Q: What chemical problem does this site pose?

A: The target, the enamine deaminase RidA (YjgF/YER057c/UK114 family) from Alphaproteobacteria, presents greasy side chains among acidic and basic ones. A 63-residue minibinder has to cover the former without stranding the latter. Every structure and every shift in binding here is computed, with no measurement to confirm it.

Q: These are the starting sequences.

Target: MERFVQTNVLSKVVRRNDHVWVSGLTANDKTGDVGAQTSDILQQFDEYLAIAGTDRNRLIRVNVWLADIRDFPAMNAAWEAWVPKDNLPARATVEAKLGGQNSLVEMMAEAFV

Binder: QKFELVMELLRLGGRDRYLYAAKDEKGNPYLLVVSSKGDDFEIEAVFKTTPARVEEYRKSSLR

Structure prediction before any mutation:
């Protein structure tokens, strides 16, 4: 089992066999609206998936947590602009109280290799 | 252009893999995923990045 981009409390990327997990991510730049924060996370997915030897075309599942569910359309617009149309993952989107101030969205992903 | 090895990655498909940081001639930072097998080197991915994200990867590499 391989672990990449580790902190004191988690690995941001875990790979075992042909399966990859990316931890829940929030935007690096939290000054933008939910669309900008979503696109920030999606770029992080591209980086972490490449580090694990895969890419967005091999996504299996993505979970989305919104601080305010009314932001769904703006989050979804950023998602639609990024997601491979021929390789859509399973996805769930729900409202949750997020851990950081100014985080409007958090996303977690699984992919295969 | 100067390449800094930031992290060794897991071998895949018989290839050693690495994360490099580099800058273009204007100083804009990039990340590269590179693989090798013998003398055969391949750039698997390139991402424009920031100095802060490069430093994050440096700090996260395993001992």
């Amino acid at each position: 089992m391989e672990r990449f981009v580790q902190t004191n409390v988690l690995s941001k990327v875990v790979r075992r066999n042909d399966h990859v997990w990316v931890s829940g991510l929030t935007a690096n730049d939290k000054t933008g609206d939910v669309g900008a924060q979503t696109s920030d996370i999606l770029q992080q997915f591209d980086e972490y998936l490449a580090i694990a030897g895969t890419d967005r075309n091999r996504l299996i599942r993505v979970n989305v947590w919104l601080a305010d569910i009314r932001d769904f359309p703006a989050m979804n617009a950023a998602w639609e602009a990024w997601v491979p149309k021929d390789n859509l993952p399973a996805r769930a989107t729900v409202e949750a109280k997020l851990g950081g101030q100014n985080s409007l969205v958090e996303m977690m992903a699984e992919a295969f290799v | 252009q100067k390449f800094e090895l930031v992290m060794e990655l897991l071998r895949l498909g018989g290839r050693d893999r690495y994360l490099y940081a580099a800058k273009d001639e204007k100083g804009n930072p990039y990340l590269l995923v590179v693989s090798s097998k013998g003398d055969d080197f391949e750039i698997e991915a390139v991402f424009k990045t920031t100095p802060a994200r490069v430093e994050e990867y440096r700090k996260s590499s395993l001992r």

Substitutions are always in the binder, and each candidate builds on the template, the best design so far. Binder Leu12 lies against target Arg15, Arg17 hydrogen-bonds to the backbone of target Ala50 and Ile51, Val33 covers Ala50, and Arg53 meets target Gln44 and forms a salt bridge with Glu47. Is Leu12Trp with Arg17Tyr, Val33Phe and Arg53Leu predicted to improve binding?

A: No, predicted binding is far worse, with no reliable pose. Added bulk and the lost salt bridge are both suspects, but their effects cannot be separated.

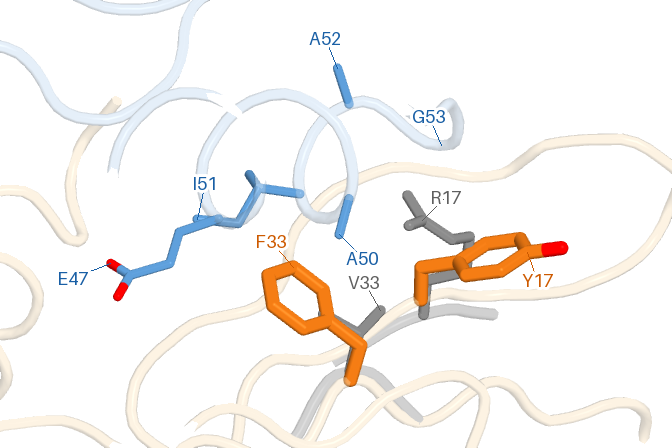
Val33Phe and Arg17Tyr, overlaid on the earlier pose near target Glu47, Ala50 and Ile51, with old side chains gray, new ones orange and target residues blue. Only one of the repeated predictions is pictured each time, with dashes for its possible hydrogen bonds; the discussion ignores those that don't recur across predictions.

Q: Binder Leu9 rests on target Phe4 and Ile51, while Arg17 holds the target backbone. Does Leu9Ala with Arg17Leu cost any predicted binding?

A: No cost; modelled binding holds, and the template stays. Both new residues only graze the target, but binder Met7 now reaches Ile51, perhaps compensating.

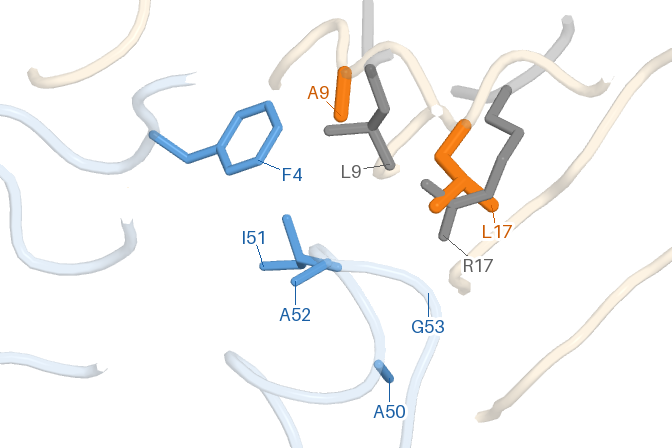
Arg17Leu and Leu9Ala near target Phe4, Ala50 and Ile51.

Q: Tell me what Val33Phe with Arg53Leu, at the contacts with target Ala50, Gln44 and Glu47, does to predicted affinity.

A: It lowers the predicted affinity, and no dependable pose emerges. Phenylalanine may crowd Ala50, or leucine may leave Glu47 without a charged partner.

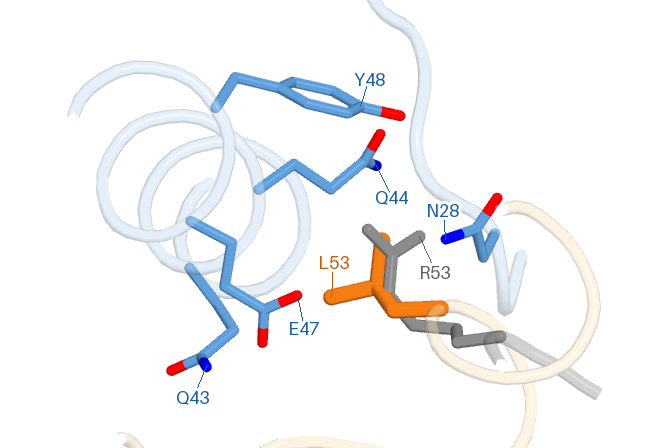
Arg53Leu near target Gln44, Glu47 and Tyr48.

Q: Is binding expected to get worse or better with Leu9Tyr, where leucine touches target Phe4 and Ile51?

A: Most likely neither. Tyrosine keeps the same partners, though binder Arg17 loses its bond to Ile51. Position 9 seems tolerant of size, and leucine stays.

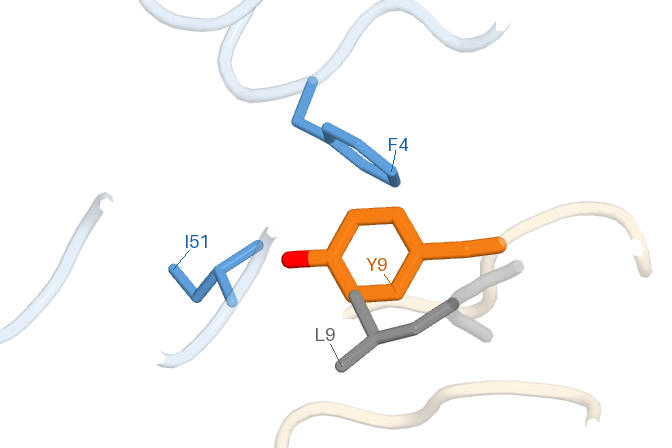
Leu9Tyr beside target Phe4 and Ile51.

Q: Binder Leu12 touches target Arg15; Tyr57, on the binder's helix, covers target Val5, Tyr48 and Ile51 and hydrogen-bonds to Glu47. Does Leu12Trp with Tyr57Leu improve modelled binding?

A: No, modelled binding is worse and the pose uncertain. Leucine lacks tyrosine's broad ring and hydroxyl, though the bulky tryptophan could also be responsible.

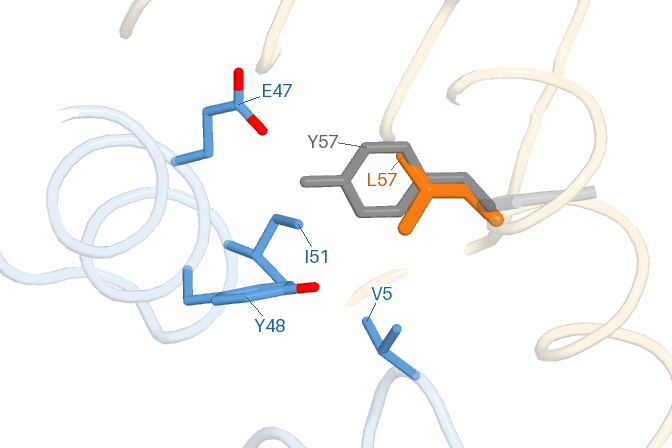
Tyr57Leu among target Val5, Glu47, Tyr48 and Ile51.

Q: Binder Leu10 contacts target Glu2 and Phe4, and Arg17 the backbone of Ala50 and Ile51. Does Leu10Tyr with Arg17Trp cost anything in predicted binding?

A: Yes, the prediction shows a loss, without a trustworthy pose. Either ring may be too large for its place.

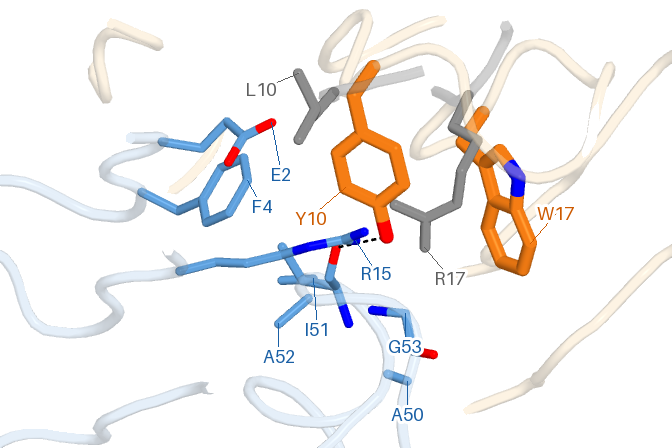
Leu10Tyr and Arg17Trp near target Glu2, Phe4, Ala50 and Ile51.

Q: Binder Leu62 has no lasting target contact. Tell me what Leu62Lys does to computed affinity.

A: It leaves the computed affinity about unchanged. Lysine finds no partner either, so the template stands.

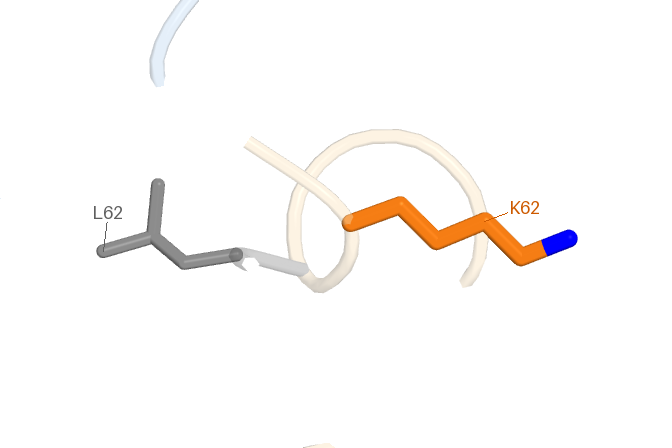
Leu62Lys, with the old binder overlaid on the new pose and no target residue close enough to draw.

Q: Binder Arg11, Gly13 and Leu62 make no steady contact, and Leu31 grazes target Glu47. Is predicted binding worse or better with Arg11Lys, Gly13Ala, Leu31Thr and Leu62Arg?

A: Better, most likely, and this becomes the template. Thr31 hydrogen-bonds to target Glu47, Ala13 settles on Phe4, Lys11 brushes Phe4, and Arg62 remains free. Binder Leu12 moves from Arg15 to Ile51 and Tyr57 packs against Glu47, while Leu9 leaves Ile51 and Leu10 leaves Glu2. A hydroxyl beside the acid and a methyl against the ring are plausible gains, but neither is isolated.

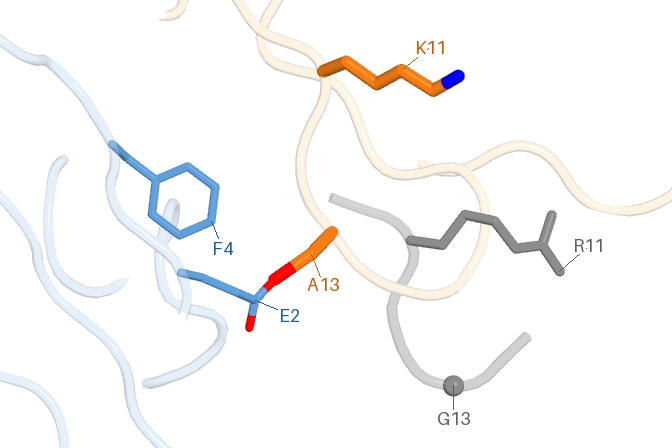
Gly13Ala and Arg11Lys near target Glu2 and Phe4, with the old binder overlaid on the new pose.

Q: In this template, the binder's terminal Arg63 hydrogen-bonds to target Asn8. Does Arg63Trp improve predicted binding?

A: No, predicted binding is far worse. Tryptophan finds no steady partner and the pose shifts: binder Leu12 leaves Ile51, while Leu9 and Leu10 regain earlier contacts. These changes do not readily explain so large a drop.

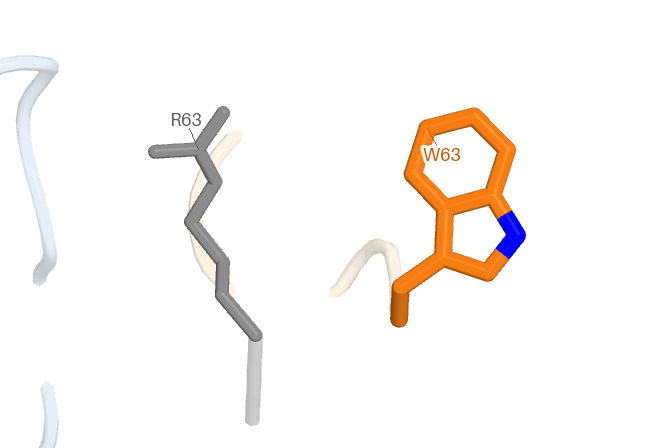
Arg63Trp, with the old binder overlaid on the new pose and no target residue close enough to draw.

Q: Binder Arg17 bonds to the target backbone, Thr31 bonds to Glu47, Ala45 grazes Ala50, and Phe47 lies across target Asp46, Glu47 and Ala50. Do Arg17Leu, Thr31Ser, Ala45Gly and Phe47Tyr cost any modelled binding?

A: Yes, modelled binding falls sharply, and no pose is convincing. Glycine and serine may loosen the binder's sheet, or tyrosine's hydroxyl may fit poorly; the cause is unresolved.

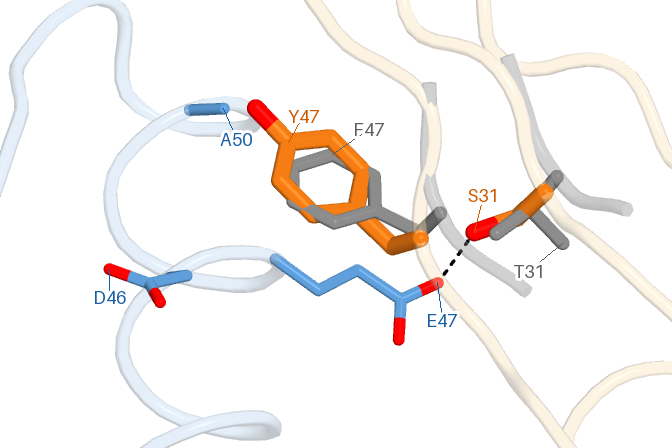
Phe47Tyr and Thr31Ser near target Asp46, Glu47 and Ala50.

Q: Binder Leu10 grazes target Val5, Ala13 touches Phe4, Tyr57 covers the patch around Ile51, and Arg63 bonds to Asn8. Tell me what Leu10Arg, Ala13Met, Tyr57Asp and Arg63Tyr do to predicted affinity.

A: They lower the predicted affinity greatly, leaving the pose undefined. Aspartate would put negative charge beside target Glu47, one possible cause among several.

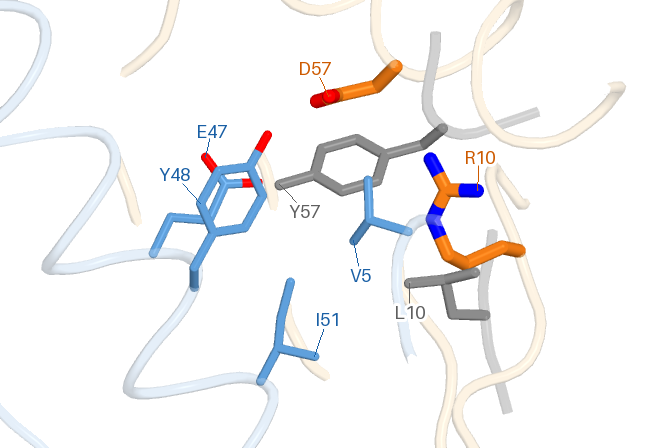
Tyr57Asp and Leu10Arg near target Val5, Glu47, Tyr48 and Ile51.

Q: Is binding expected to get worse or better with Arg63Thr, at the contact with target Asn8?

A: Most likely neither, so arginine stays. Thr63 hydrogen-bonds to target Gln6 and, through its backbone, to Arg3; binder Ser61 adds a backbone bond to Gln6. These may replace the Asn8 bond, as tryptophan does not.

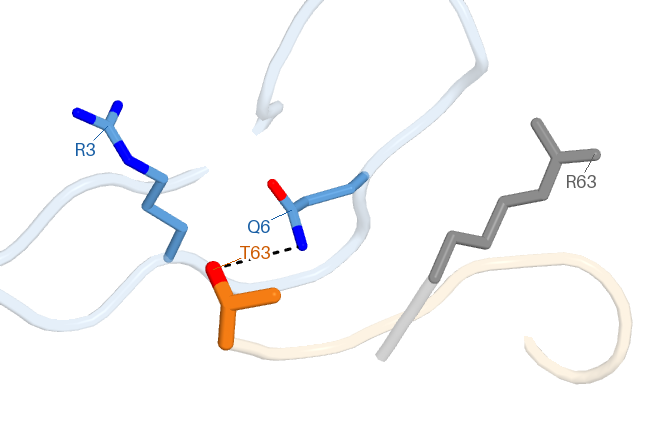
Arg63Thr near target Arg3 and Gln6, with the old binder overlaid on the new pose.

Q: Binder Phe47 and Tyr57 both lean on the target helix around Glu47. Does Phe47Gln with Tyr57Gln improve computed binding?

A: No, computed binding is far worse, with no credible pose. Flexible amides probably cannot replace the flat nonpolar faces of the rings.

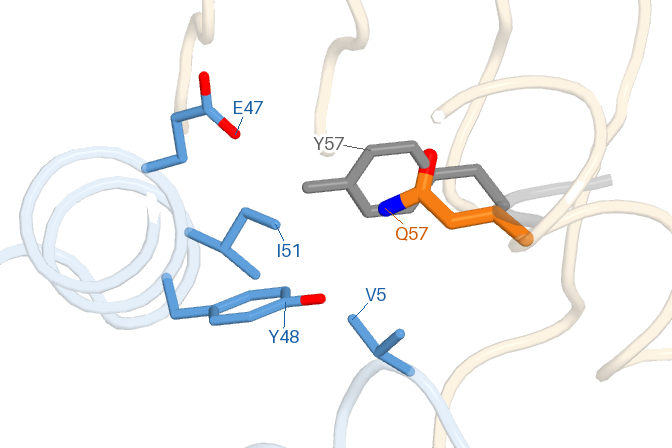
Tyr57Gln among target Val5, Glu47, Tyr48 and Ile51.

Q: Binder Leu10 just reaches target Val5, and Ser35 has no steady partner. Does Leu10Met with Ser35Thr cost any predicted binding?

A: No, predicted binding improves, and both enter the template. Met10 brushes target Phe4 and Val5, Thr35 stays clear, and Arg63 loses its Asn8 bond. Such light contacts hardly explain the gain, though threonine may steady its strand.

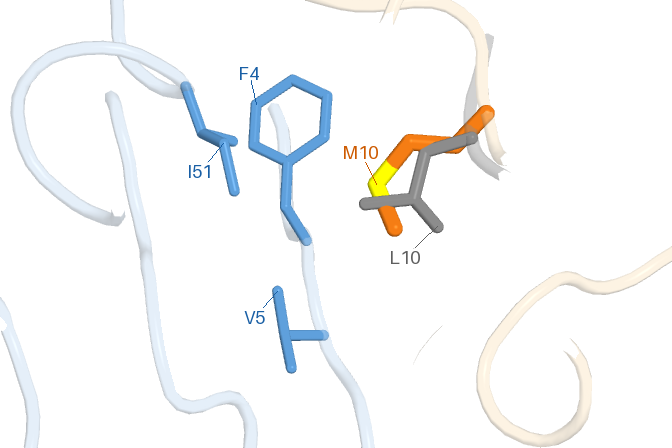
Leu10Met near target Phe4, Val5 and Ile51.

Q: Binder Tyr57 still covers target Val5, Tyr48 and Ile51 and bonds to Glu47. Tell me what Tyr57Ala does to modelled affinity.

A: It lowers the modelled affinity greatly. Alanine keeps no steady contact. This lone substitution suggests that tyrosine is an anchor, consistent with every earlier candidate that replaces it.

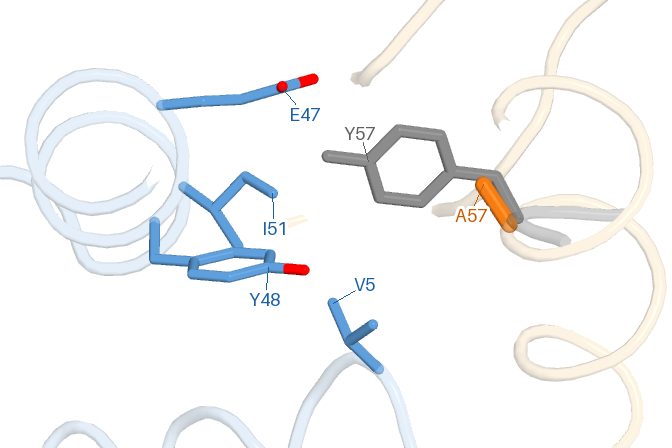
Tyr57Ala among target Val5, Glu47, Tyr48 and Ile51.

Q: Binder Ala13 now touches target Phe4 and Arg15, and Phe47 spans Asp46, Glu47 and Ala50. Is predicted binding worse or better with Ala13Val and Phe47Asn?

A: Worse, most likely. Val13 trades Arg15 for Glu2, and Asn47 no longer reaches Ala50. New hydrogen bonds from binder Lys48 and Thr49 apparently cannot offset the missing ring, the bulkier loop, or both.

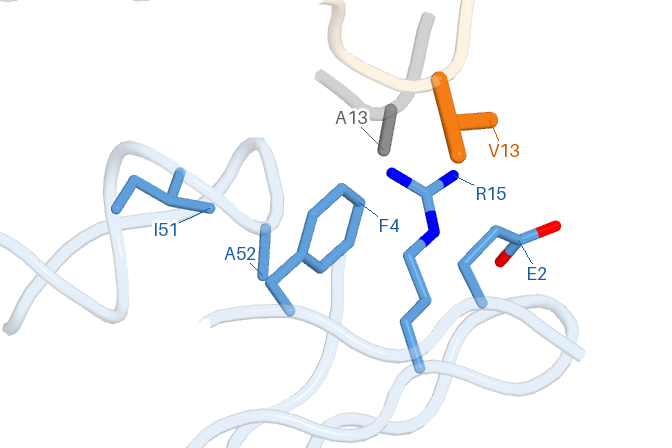
Ala13Val near target Glu2, Phe4 and Arg15.

Q: Binder Leu12, in the loop, rests on target Ile51. Does Leu12Ala improve predicted binding?

A: Yes, predicted binding improves, making this the template. Ala12 still touches Ile51, Met10 packs against Val5 and Ile51, and the backbone of Ala13 hydrogen-bonds to that of Ile51. The smaller side chain probably lets the loop sit closer.

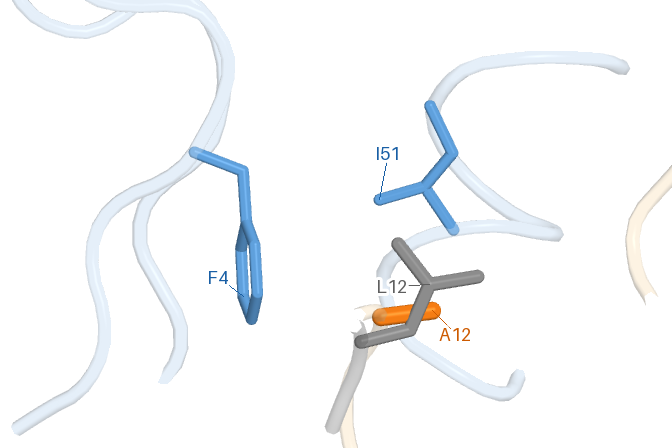
Leu12Ala beside target Phe4 and Ile51.

Q: Besides that backbone bond, binder Ala13 touches target Phe4, Arg15 and Ala52. Does Ala13Tyr cost any computed binding?

A: Yes, computed binding drops. Tyrosine keeps those contacts, reaches Glu2 and hydrogen-bonds to Arg15, while binder Arg53 gains Tyr48. The contacts do not explain the loss; the ring may strain a snug loop.

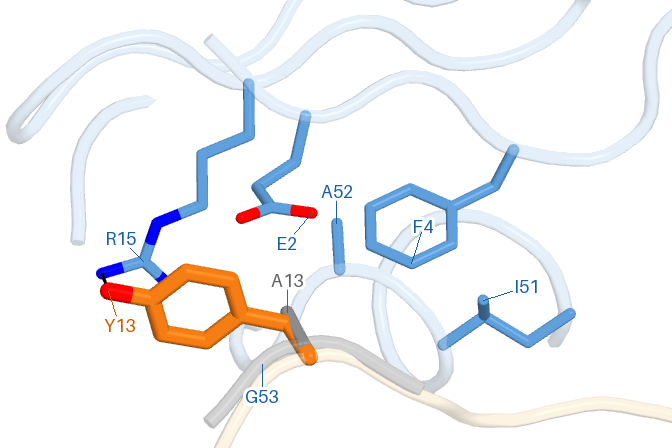
Ala13Tyr near target Glu2, Phe4, Arg15 and Ile51.

Q: Which design is best overall?

A: The Leu12Ala template, which also carries Leu10Met, Arg11Lys, Gly13Ala, Leu31Thr, Ser35Thr and Leu62Arg. Its modelled interface is confident, and it is predicted to bind far better than the start.

Final binder: QKFELVMELMKAAGRDRYLYAAKDEKGNPYTLVVTSKGDDFEIEAVFKTTPARVEEYRKSSRR

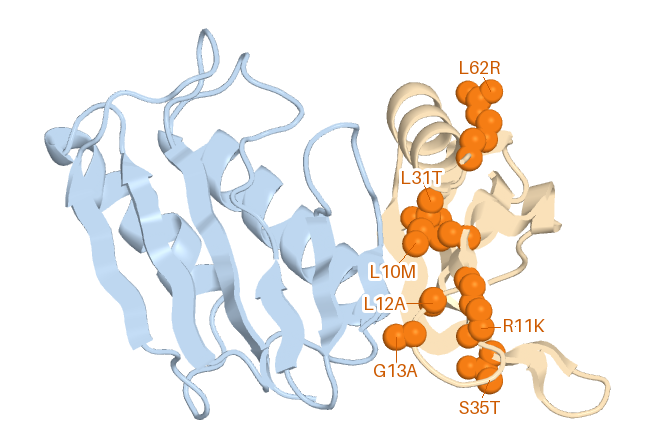
The whole final complex, target pale blue and binder pale orange, with side chains that differ from the start as orange spheres.

Q: What does this target want from a binder?

A: The predictions favor tyrosine at binder position 57, its ring over target Val5, Tyr48 and Ile51 and its hydroxyl at Glu47. They favor alanines at 12 and 13, which apparently let the loop approach Ile51 and Phe4.

Less certainly, because these positions change only alongside others, they favor Phe47 and a compact Val33 over target Ala50, Thr31 as a hydrogen-bond donor to Glu47, and flexible, nonpolar Met10 against Phe4, Val5 and Ile51. Binder Leu19 on Ile51 and the salt bridge from Glu56 to target Lys12 persist but are untested. Positions 9 and 62 appear tolerant.

The predictions argue against replacing Tyr57, putting bulk at 12 or 13, or ending in tryptophan, and more tentatively against polar residues at 47. Extra contacts alone do not ensure better predicted binding.